# Side-chain requirements for a minibinder against a Brevibacterium zinicin-like metallopeptidase

This site on a zinicin-like metallopeptidase from Brevibacterium poses a problem of mixed chemistry. Its helices present aliphatic side chains among acidic ones, with arginines on the neighbouring loops, so a binder has to cover nonpolar surface while leaving charged groups access to partners or water.

Target sequence: MSPSRRHDRHGRSPLLFHAPVPAVRSRAEEFARLAAILLSDIRLRVAGELDSVVLTIDDVPPADAGVELGRVLPATRDEPAVIVLHRLPIAQRCTDELDLADLIADVLADQAALLCGRDPDELRPR

Starting minibinder, 76 residues: SELLRQLEELRREVRANPGATLAEAKAYRQRLKDIAAAGGIKTPKAFREFQSEDPEIQRDHVLIFIAMVIRKAAAQ

Structure prediction before any mutation:
Amino acid sequence: MSPSRRHDRHGRSPLLFHAPVPAVRSRAEEFARLAAILLSDIRLRVAGELDSVVLTIDDVPPADAGVELGRVLPATRDEPAVIVLHRLPIAQRCTDELDLADLIADVLADQAALLCGRDPDELRPR
Amino acid sequence: SELLRQLEELRREVRANPGATLAEAKAYRQRLKDIAAAGGIKTPKAFREFQSEDPEIQRDHVLIFIAMVIRKAAAQ
């Protein structure tokens, strides 16, 4: 199930494929990294209550959801709970990239509070 | 500009110290705050206090915000 195998007479895994990949990140990857590290801080505040929660980043919300910044998907029998962030609505509310961090943290705090049954103000940056 | 020079110098120093201790990572955080304030850039609440006592997480958090402050400074 490797569609590129026909071209593989040159391989092609030269030893240079083991070289470090340059650290180039798209804006979406930077958003995800920032969101993940901000959620890690919230996880510390709730002492394991969010350890199994999955963070997911979608560019846009579902068409029927209107303009929302994120949502919580509850756990099912087979899947963990999911915190979803909608990147473009969040980014569009910020003209200053530094304000983006506080908005992401606020959205994460609101969603985490719903999952934990806590006051979101306990989870926001101070 | 002097602001960008200081930010890029800080980023270089932090990148050169992947084994930073917690104390060093917190010092880098304070330096970023000081450089940003001198350049008129307000740092967000999410940057100013960060709970982790893991030095790698603290250092990564600082590096994310250095990049963001550099981009803000370059837009000025």
């Amino acid at each position: 199930m490797s569609p590129s195998r026909r071209h593989d007479r040159h391989g092609r895994s030269p030893l240079l494929f083991h070289a470090p990949v340059p650290a180039v990140r798209s804006r979406a990857e930077e958003f995800a990294r920032l969101a993940a590290i901000l959620l890690s801080d919230i996880r510390l505040r709730v002492a394991g209550e969010l350890d199994s929660v999955v963070l997911t980043i979608d560019d846009v919300p579902p068409a029927d959801a209107g303009v929302e910044l994120g949502r919580v998907l509850p756990a099912t029998r087979d899947e963990p709970a999911v915190i979803v962030l909608h990147r473009l609505p969040i980014a569009q509310r910020c003209t200053d990239e530094l304000d983006l961090a506080d908005l992401i943290a606020d959205v994460l705090a609101d969603q985490a509070a719903l999952l934990c049954g806590r006051d979101p103000d306990e989870l926001r940056p101070r | 500009s002097e602001l960008l020079r200081q930010l890029e110098e800080l980023r270089r120093e932090v990148r050169a110290n992947p084994g930073a201790t917690l104390a060093e990572a917190k010092a880098y955080r304070q330096r970023l705050k000081d450089i940003a304030a001198a350049g008129g850039i307000k740092t967000p609440k999410a940057f100013r206090e960060f709970q982790s006592e893991d030095p790698e997480i603290q250092r990564d958090h600082v590096l994310i915000f250095i990049a963001m402050v550099i981009r803000k400074a370059a837009a000025q």

In the starting model, binder helix 3 lies against target Leu34, Ile37, Leu98 and Ala101, while the preceding loop offers backbone hydrogen bonds to target Asp41 and Asp102. Each step makes one substitution in the current lead, the best design so far, and is judged against it. All structures and binding effects described here, however reasonable, are computed rather than measured.

## 1. S52A

S52A, in the binder loop before helix 3, is predicted to be severely damaging. Ser52 only grazes target Asp41 and Leu44, yet the alanine variant cannot be placed reliably on the target. Such slight contacts do not explain the result, although the lost hydroxyl may help to shape the loop. The starting design remains the current lead.

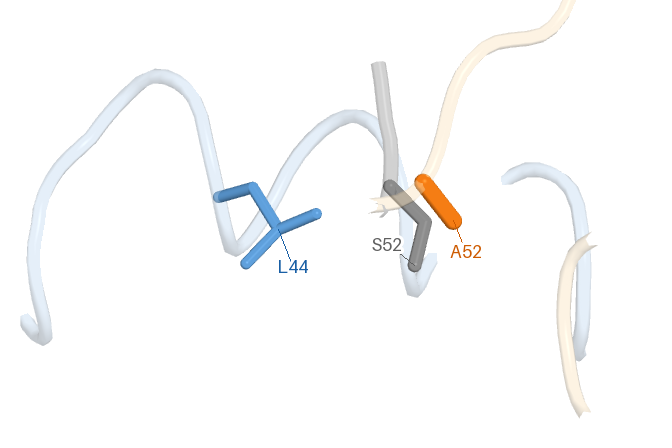
S52A laid onto the earlier design's pose near target Leu44, with the old side chain in gray, the new one in orange and target residues in blue. Each close-up shows one of several predicted models, with close polar atoms joined by dashes; the discussion ignores those that don't recur across predictions.

## 2. R15E

In helix 1, R15E is predicted to be highly advantageous, and the variant becomes the current lead. Neither arginine nor glutamate holds a steady contact with the target, and the loss of packing between binder Pro44 and target Ala101 offers no explanation. The benefit may be indirect: glutamate could stabilise the helix by pairing with binder Arg11 or Arg12, a turn away.

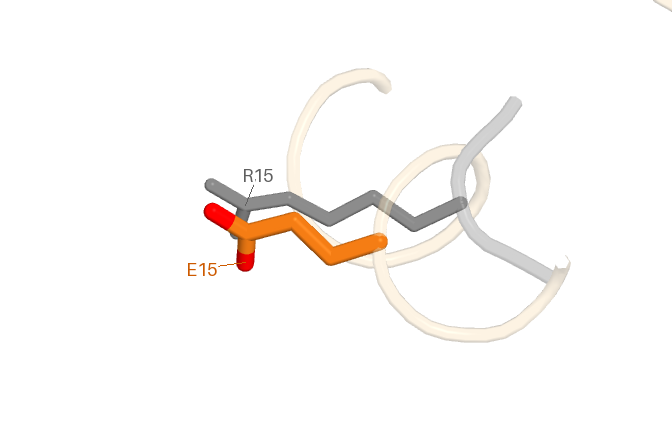
R15E, with no target residue close enough to be drawn.

## 3. R71F

R71F in helix 3 is predicted to be strongly damaging and is not retained. Arg71 forms salt bridges with target Glu30 and Glu97 and rests against target Arg27 despite their like charges. Phenylalanine keeps only packing on Glu97. Among other shifts, binder Asp60 loses its salt bridge to target Arg25. New packing elsewhere apparently cannot make up for the missing charge pairs.

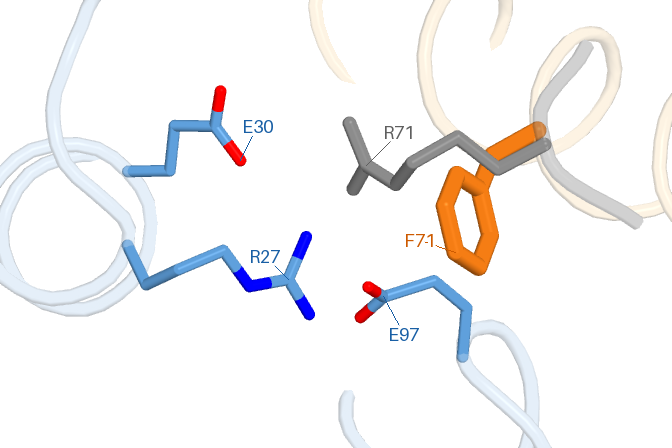
R71F with target Arg27, Glu30 and Glu97.

## 4. I41L

The loop substitution I41L is predicted to be tolerated, with no real change. Either isomer merely brushes target Leu98, although binder Met68 loses its packing on that residue in the variant. Moving a methyl branch probably matters little at so peripheral a position, and the binder keeps Ile41.

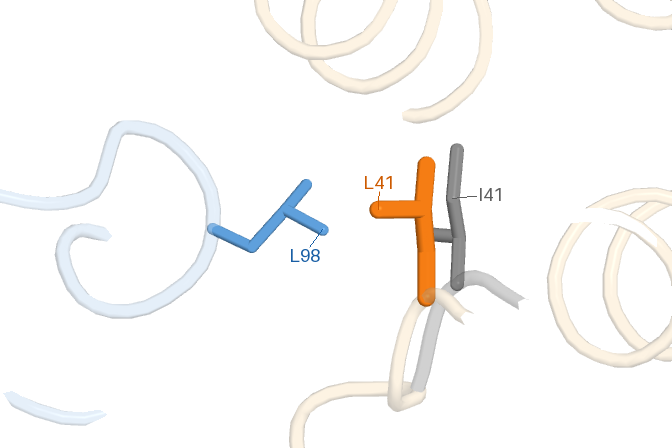
I41L beside target Leu98.

## 5. A46N

A46N is predicted to be damaging, so alanine stays at this loop position. Asparagine preserves the packing on target Ala101 and Asp102 and the backbone hydrogen bond to Asp102, but its neighbours rearrange. Binder Lys45 leaves target Arg126, binder Phe50 leaves target Ile37, and binder Gln51 loses its backbone hydrogen bond to target Asp41. Accommodating the polar amide may unsettle the loop more than new contacts, including a hydrogen bond from binder Ser52 to Asp41, can offset.

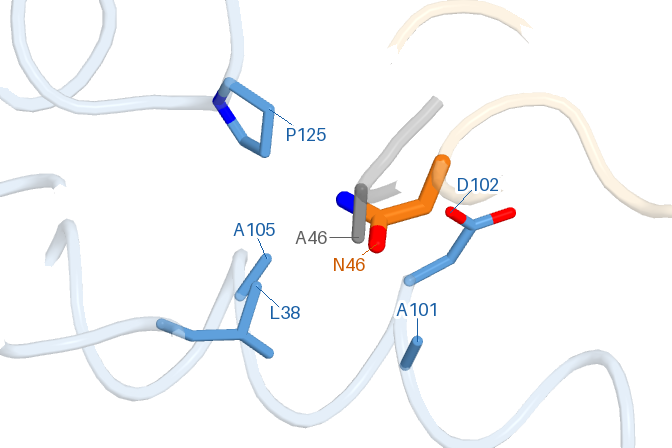
A46N among target Leu38, Ala101, Asp102, Ala105 and Pro125.

## 6. M68W

For M68W in helix 3, the predicted effect is severely damaging. Met68 lies against target Glu97 and Leu98, whereas the tryptophan variant yields no dependable bound arrangement. A flexible, unbranched side chain presumably fits a space that cannot accept a rigid indole. Methionine is kept.

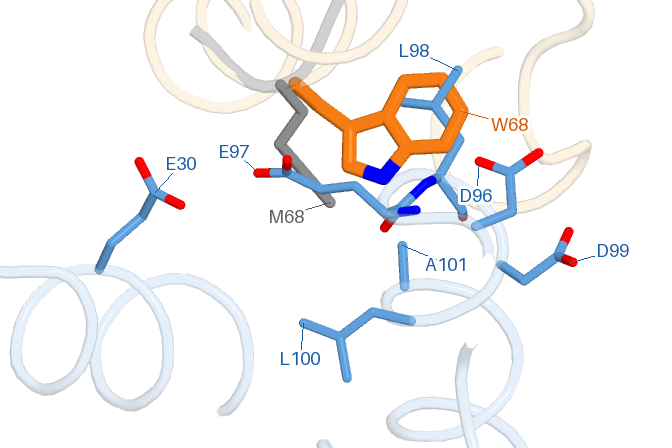
M68W laid onto the earlier design's pose, with target residues including Glu30, Glu97, Leu98 and Leu100.

## 7. S52P

S52P is predicted to be damaging and is set aside. Proline makes only glancing contact with target Ile37 and Asp41, much as serine does with Asp41 and Leu44. However, the backbone hydrogen bond from binder Gln51 to Asp41 disappears, and binder Phe50 and Asp60 come away from Ile37, while earlier loop residues gain some packing. Since alanine and proline both fare worse, serine's hydroxyl or its backbone preferences may support the loop's bound shape.

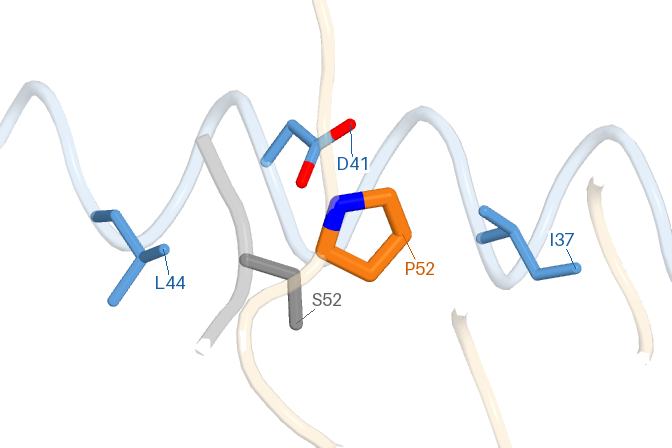
S52P with target Ile37, Asp41 and Leu44.

## 8. F65I

F65I, in helix 3, is predicted to be advantageous and joins R15E in the current lead. Phe65 packs against target Ala101, which the smaller isoleucine hardly reaches. In the binder loop, Pro44 regains Ala101, Ser52 adds a backbone hydrogen bond to target Asp41, and Ala46 shifts its packing from target Ala101 and Asp102 to Pro125. Removing the ring plausibly lets the loop settle more favorably.

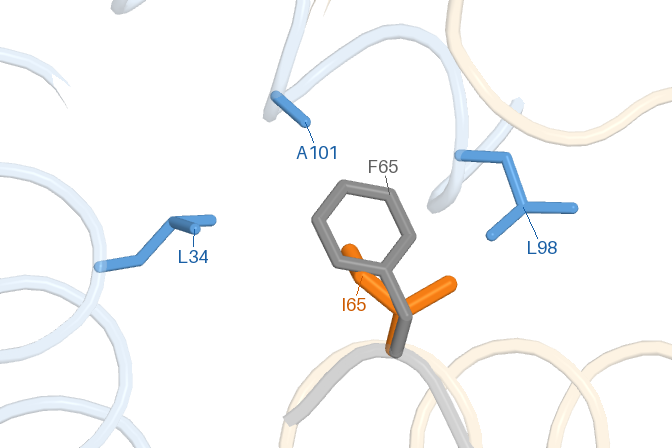
F65I with target Leu34, Leu98 and Ala101.

## 9. Q51R

Q51R is predicted to be tolerated but brings no gain, so the loop keeps glutamine. The hydrogen bond to target Asp41 survives, as expected for an interaction made by the backbone. Arginine also brings positive charge close to target Arg45 without an evident penalty, perhaps because solvent screens the repulsion.

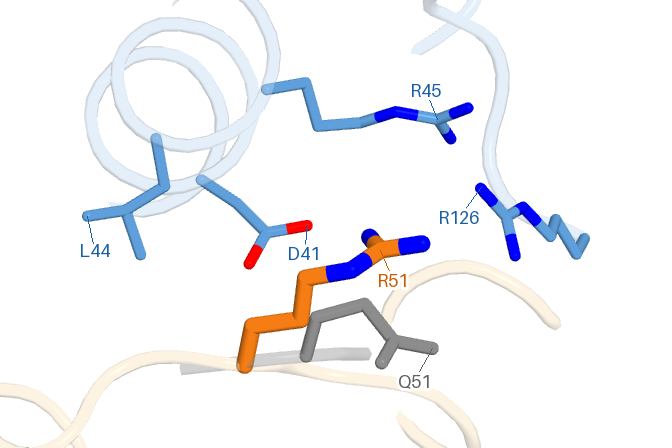
Q51R with target Asp41, Leu44, Arg45 and Arg126.

## 10. A46L

The prediction for A46L is neutral, and the current lead stands. Leucine keeps alanine's contact with target Pro125 and extends to target Leu38 and Asp41, but gives up the backbone hydrogen bond to Asp102. Added packing may balance that loss. The contrast with asparagine suggests that polarity matters more than size here, although the two are tested in different leads.

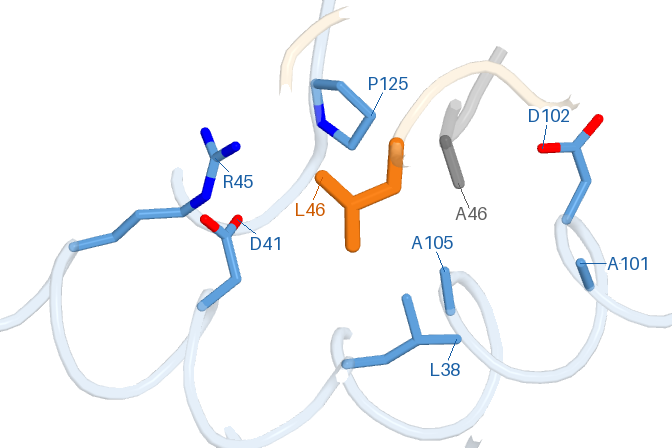
A46L with target residues including Leu38, Asp41, Asp102 and Pro125.

## 11. F50I

Exchanging the loop's aromatic ring through F50I is predicted to be tolerated, without improvement. Phe50 covers target Ile37 and Asp41, whereas isoleucine reaches only Asp41. Among other changes, binder Gln51 gains packing on Asp41 and binder Ser52 loses its backbone hydrogen bond to it. The ring seems dispensable when another hydrophobic group replaces it, but Phe50 stays.

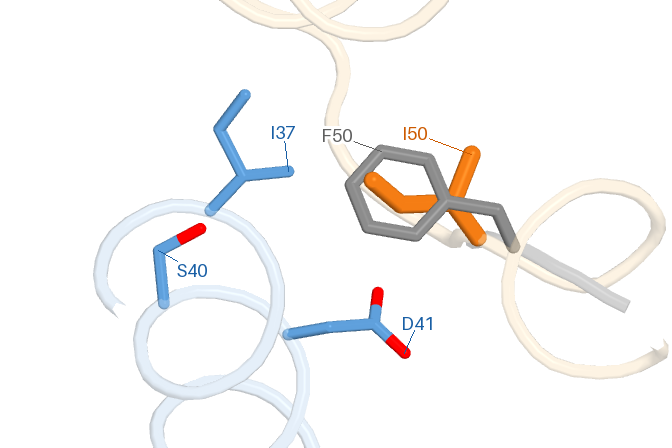
F50I with target Ile37, Ser40 and Asp41.

## 12. D60E

D60E in helix 3 is predicted to leave binding essentially unchanged and is not carried forward. Glutamate reproduces aspartate's salt bridges with target Arg25 and Arg33, along with its packing on Arg33 and Ile37. The flexible arginines can probably adjust to the extra methylene.

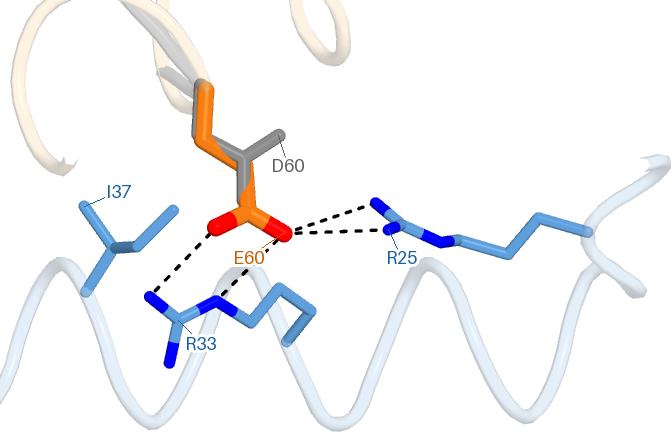
D60E with target Arg25, Arg33 and Ile37.

## 13. E49W

E49W, in the loop, is predicted to be tolerated, with no advantage over the current lead. Glu49 lies against target Arg126, and tryptophan extends that contact to target Pro125. This edge of the site appears to have room for an indole but to offer little reward for covering it. Glutamate is retained.

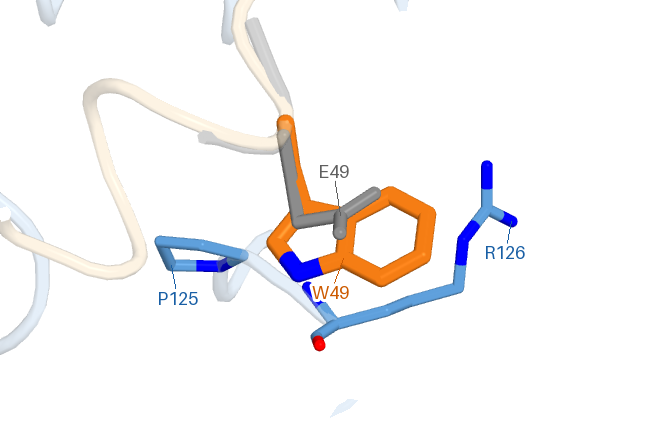
E49W beside target Pro125 and Arg126.

## 14. E49R

The charge reversal E49R is predicted to be neutral and is not adopted. Arginine also adds target Pro125 to the Arg126 contact, while binder Lys45 loses its packing on both and binder Ala46 leaves Pro125. Binder Phe50 gains target Leu38. With acidic, aromatic and basic residues faring alike, position 49 seems to impose little chemical preference.

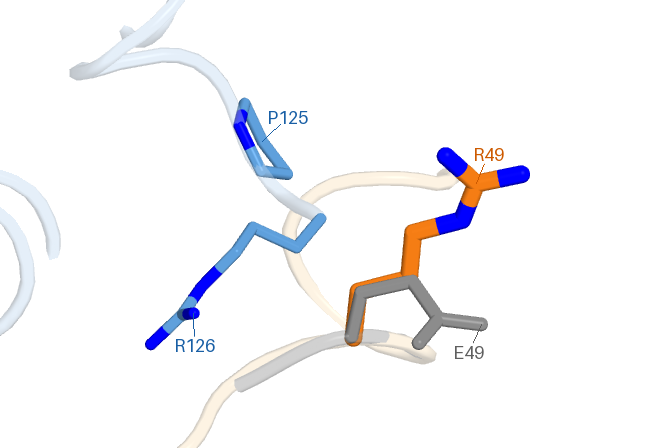
E49R beside target Pro125 and Arg126.

## 15. D60M

D60M is predicted to be tolerated, about level with the current lead, which keeps aspartate. Methionine forfeits the salt bridges to target Arg25 and Arg33 and only skims Ile37, and binder Arg71 loses its packing on target Glu97. The charge pairs at position 60 may contribute little overall, because their attraction is offset by the cost of removing water from the charges.

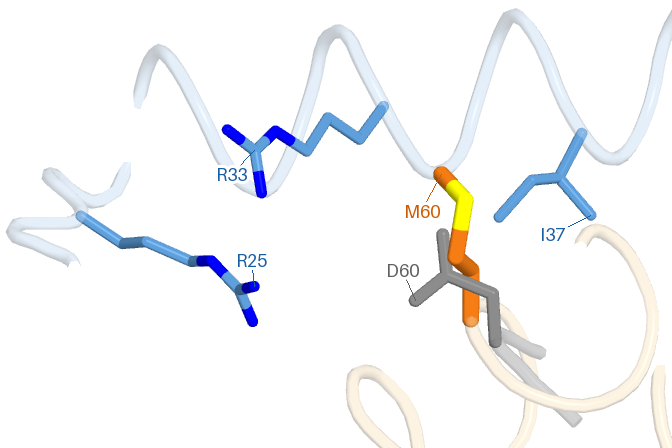
D60M with target Arg25, Arg33 and Ile37.

## 16. H61F

In helix 3, H61F is predicted to be tolerated with no net benefit, and histidine remains. His61 contacts target Ile37, while phenylalanine spreads across Leu34, Ile37 and Leu38. At the same time, binder Gln51 and Ser52 lose their backbone hydrogen bonds to target Asp41, and binder Asp60 leaves Ile37. Wider nonpolar coverage may therefore come at the expense of the loop's polar contacts.

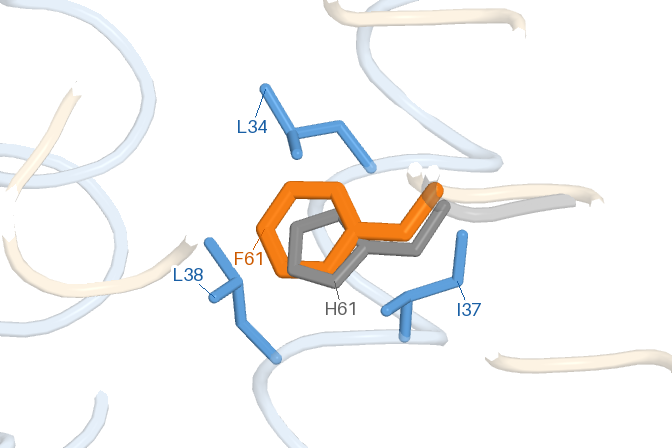
H61F with target Leu34, Ile37 and Leu38.

## The resulting design and the preferences of the site

The best design in the series is R15E/F65I, which is predicted to be a large improvement on the start and has a confidently modelled interface.

Final sequence: SELLRQLEELRREVEANPGATLAEAKAYRQRLKDIAAAGGIKTPKAFREFQSEDPEIQRDHVLIIIAMVIRKAAAQ

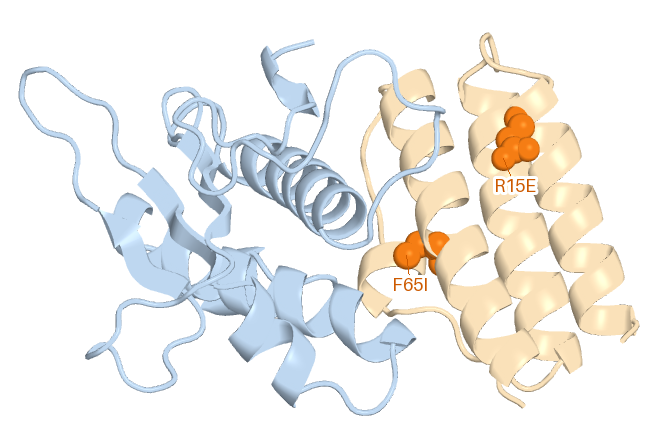
The whole final complex, with the target in pale blue, the binder in pale orange and the side chains changed by R15E/F65I as orange spheres.

The predictions favor a binder whose helix 3 covers the target's nonpolar surface, with Ile57 and His61 on target Ile37, Ile64 on target Leu34, and Met68 and Val69 on target Leu98. Basic residues border this face: Arg71 pairs with target Glu30 and Glu97, and Lys72 with target Asp96. The clearest preferences are for arginine over phenylalanine at 71 and slender methionine over tryptophan at 68, while isoleucine is favored over phenylalanine at 65. The roles of positions 57, 64, 69 and 72 rest on modelled contacts alone.

In the binder loop, the favored arrangement directs backbone hydrogen bonds from positions 45 and 46 to target Asp102, and from 51 and 52 to target Asp41. It is best served by serine at 52, avoiding alanine and proline, and by alanine or leucine at 46, avoiding asparagine. Binder positions 41, 49, 50, 51, 60 and 61 accept the alternatives tried without predicted gain, even where packing is added. Away from the interface, the predictions strongly favor glutamate over arginine at binder position 15, so residues that make no steady contact with the target also deserve attention.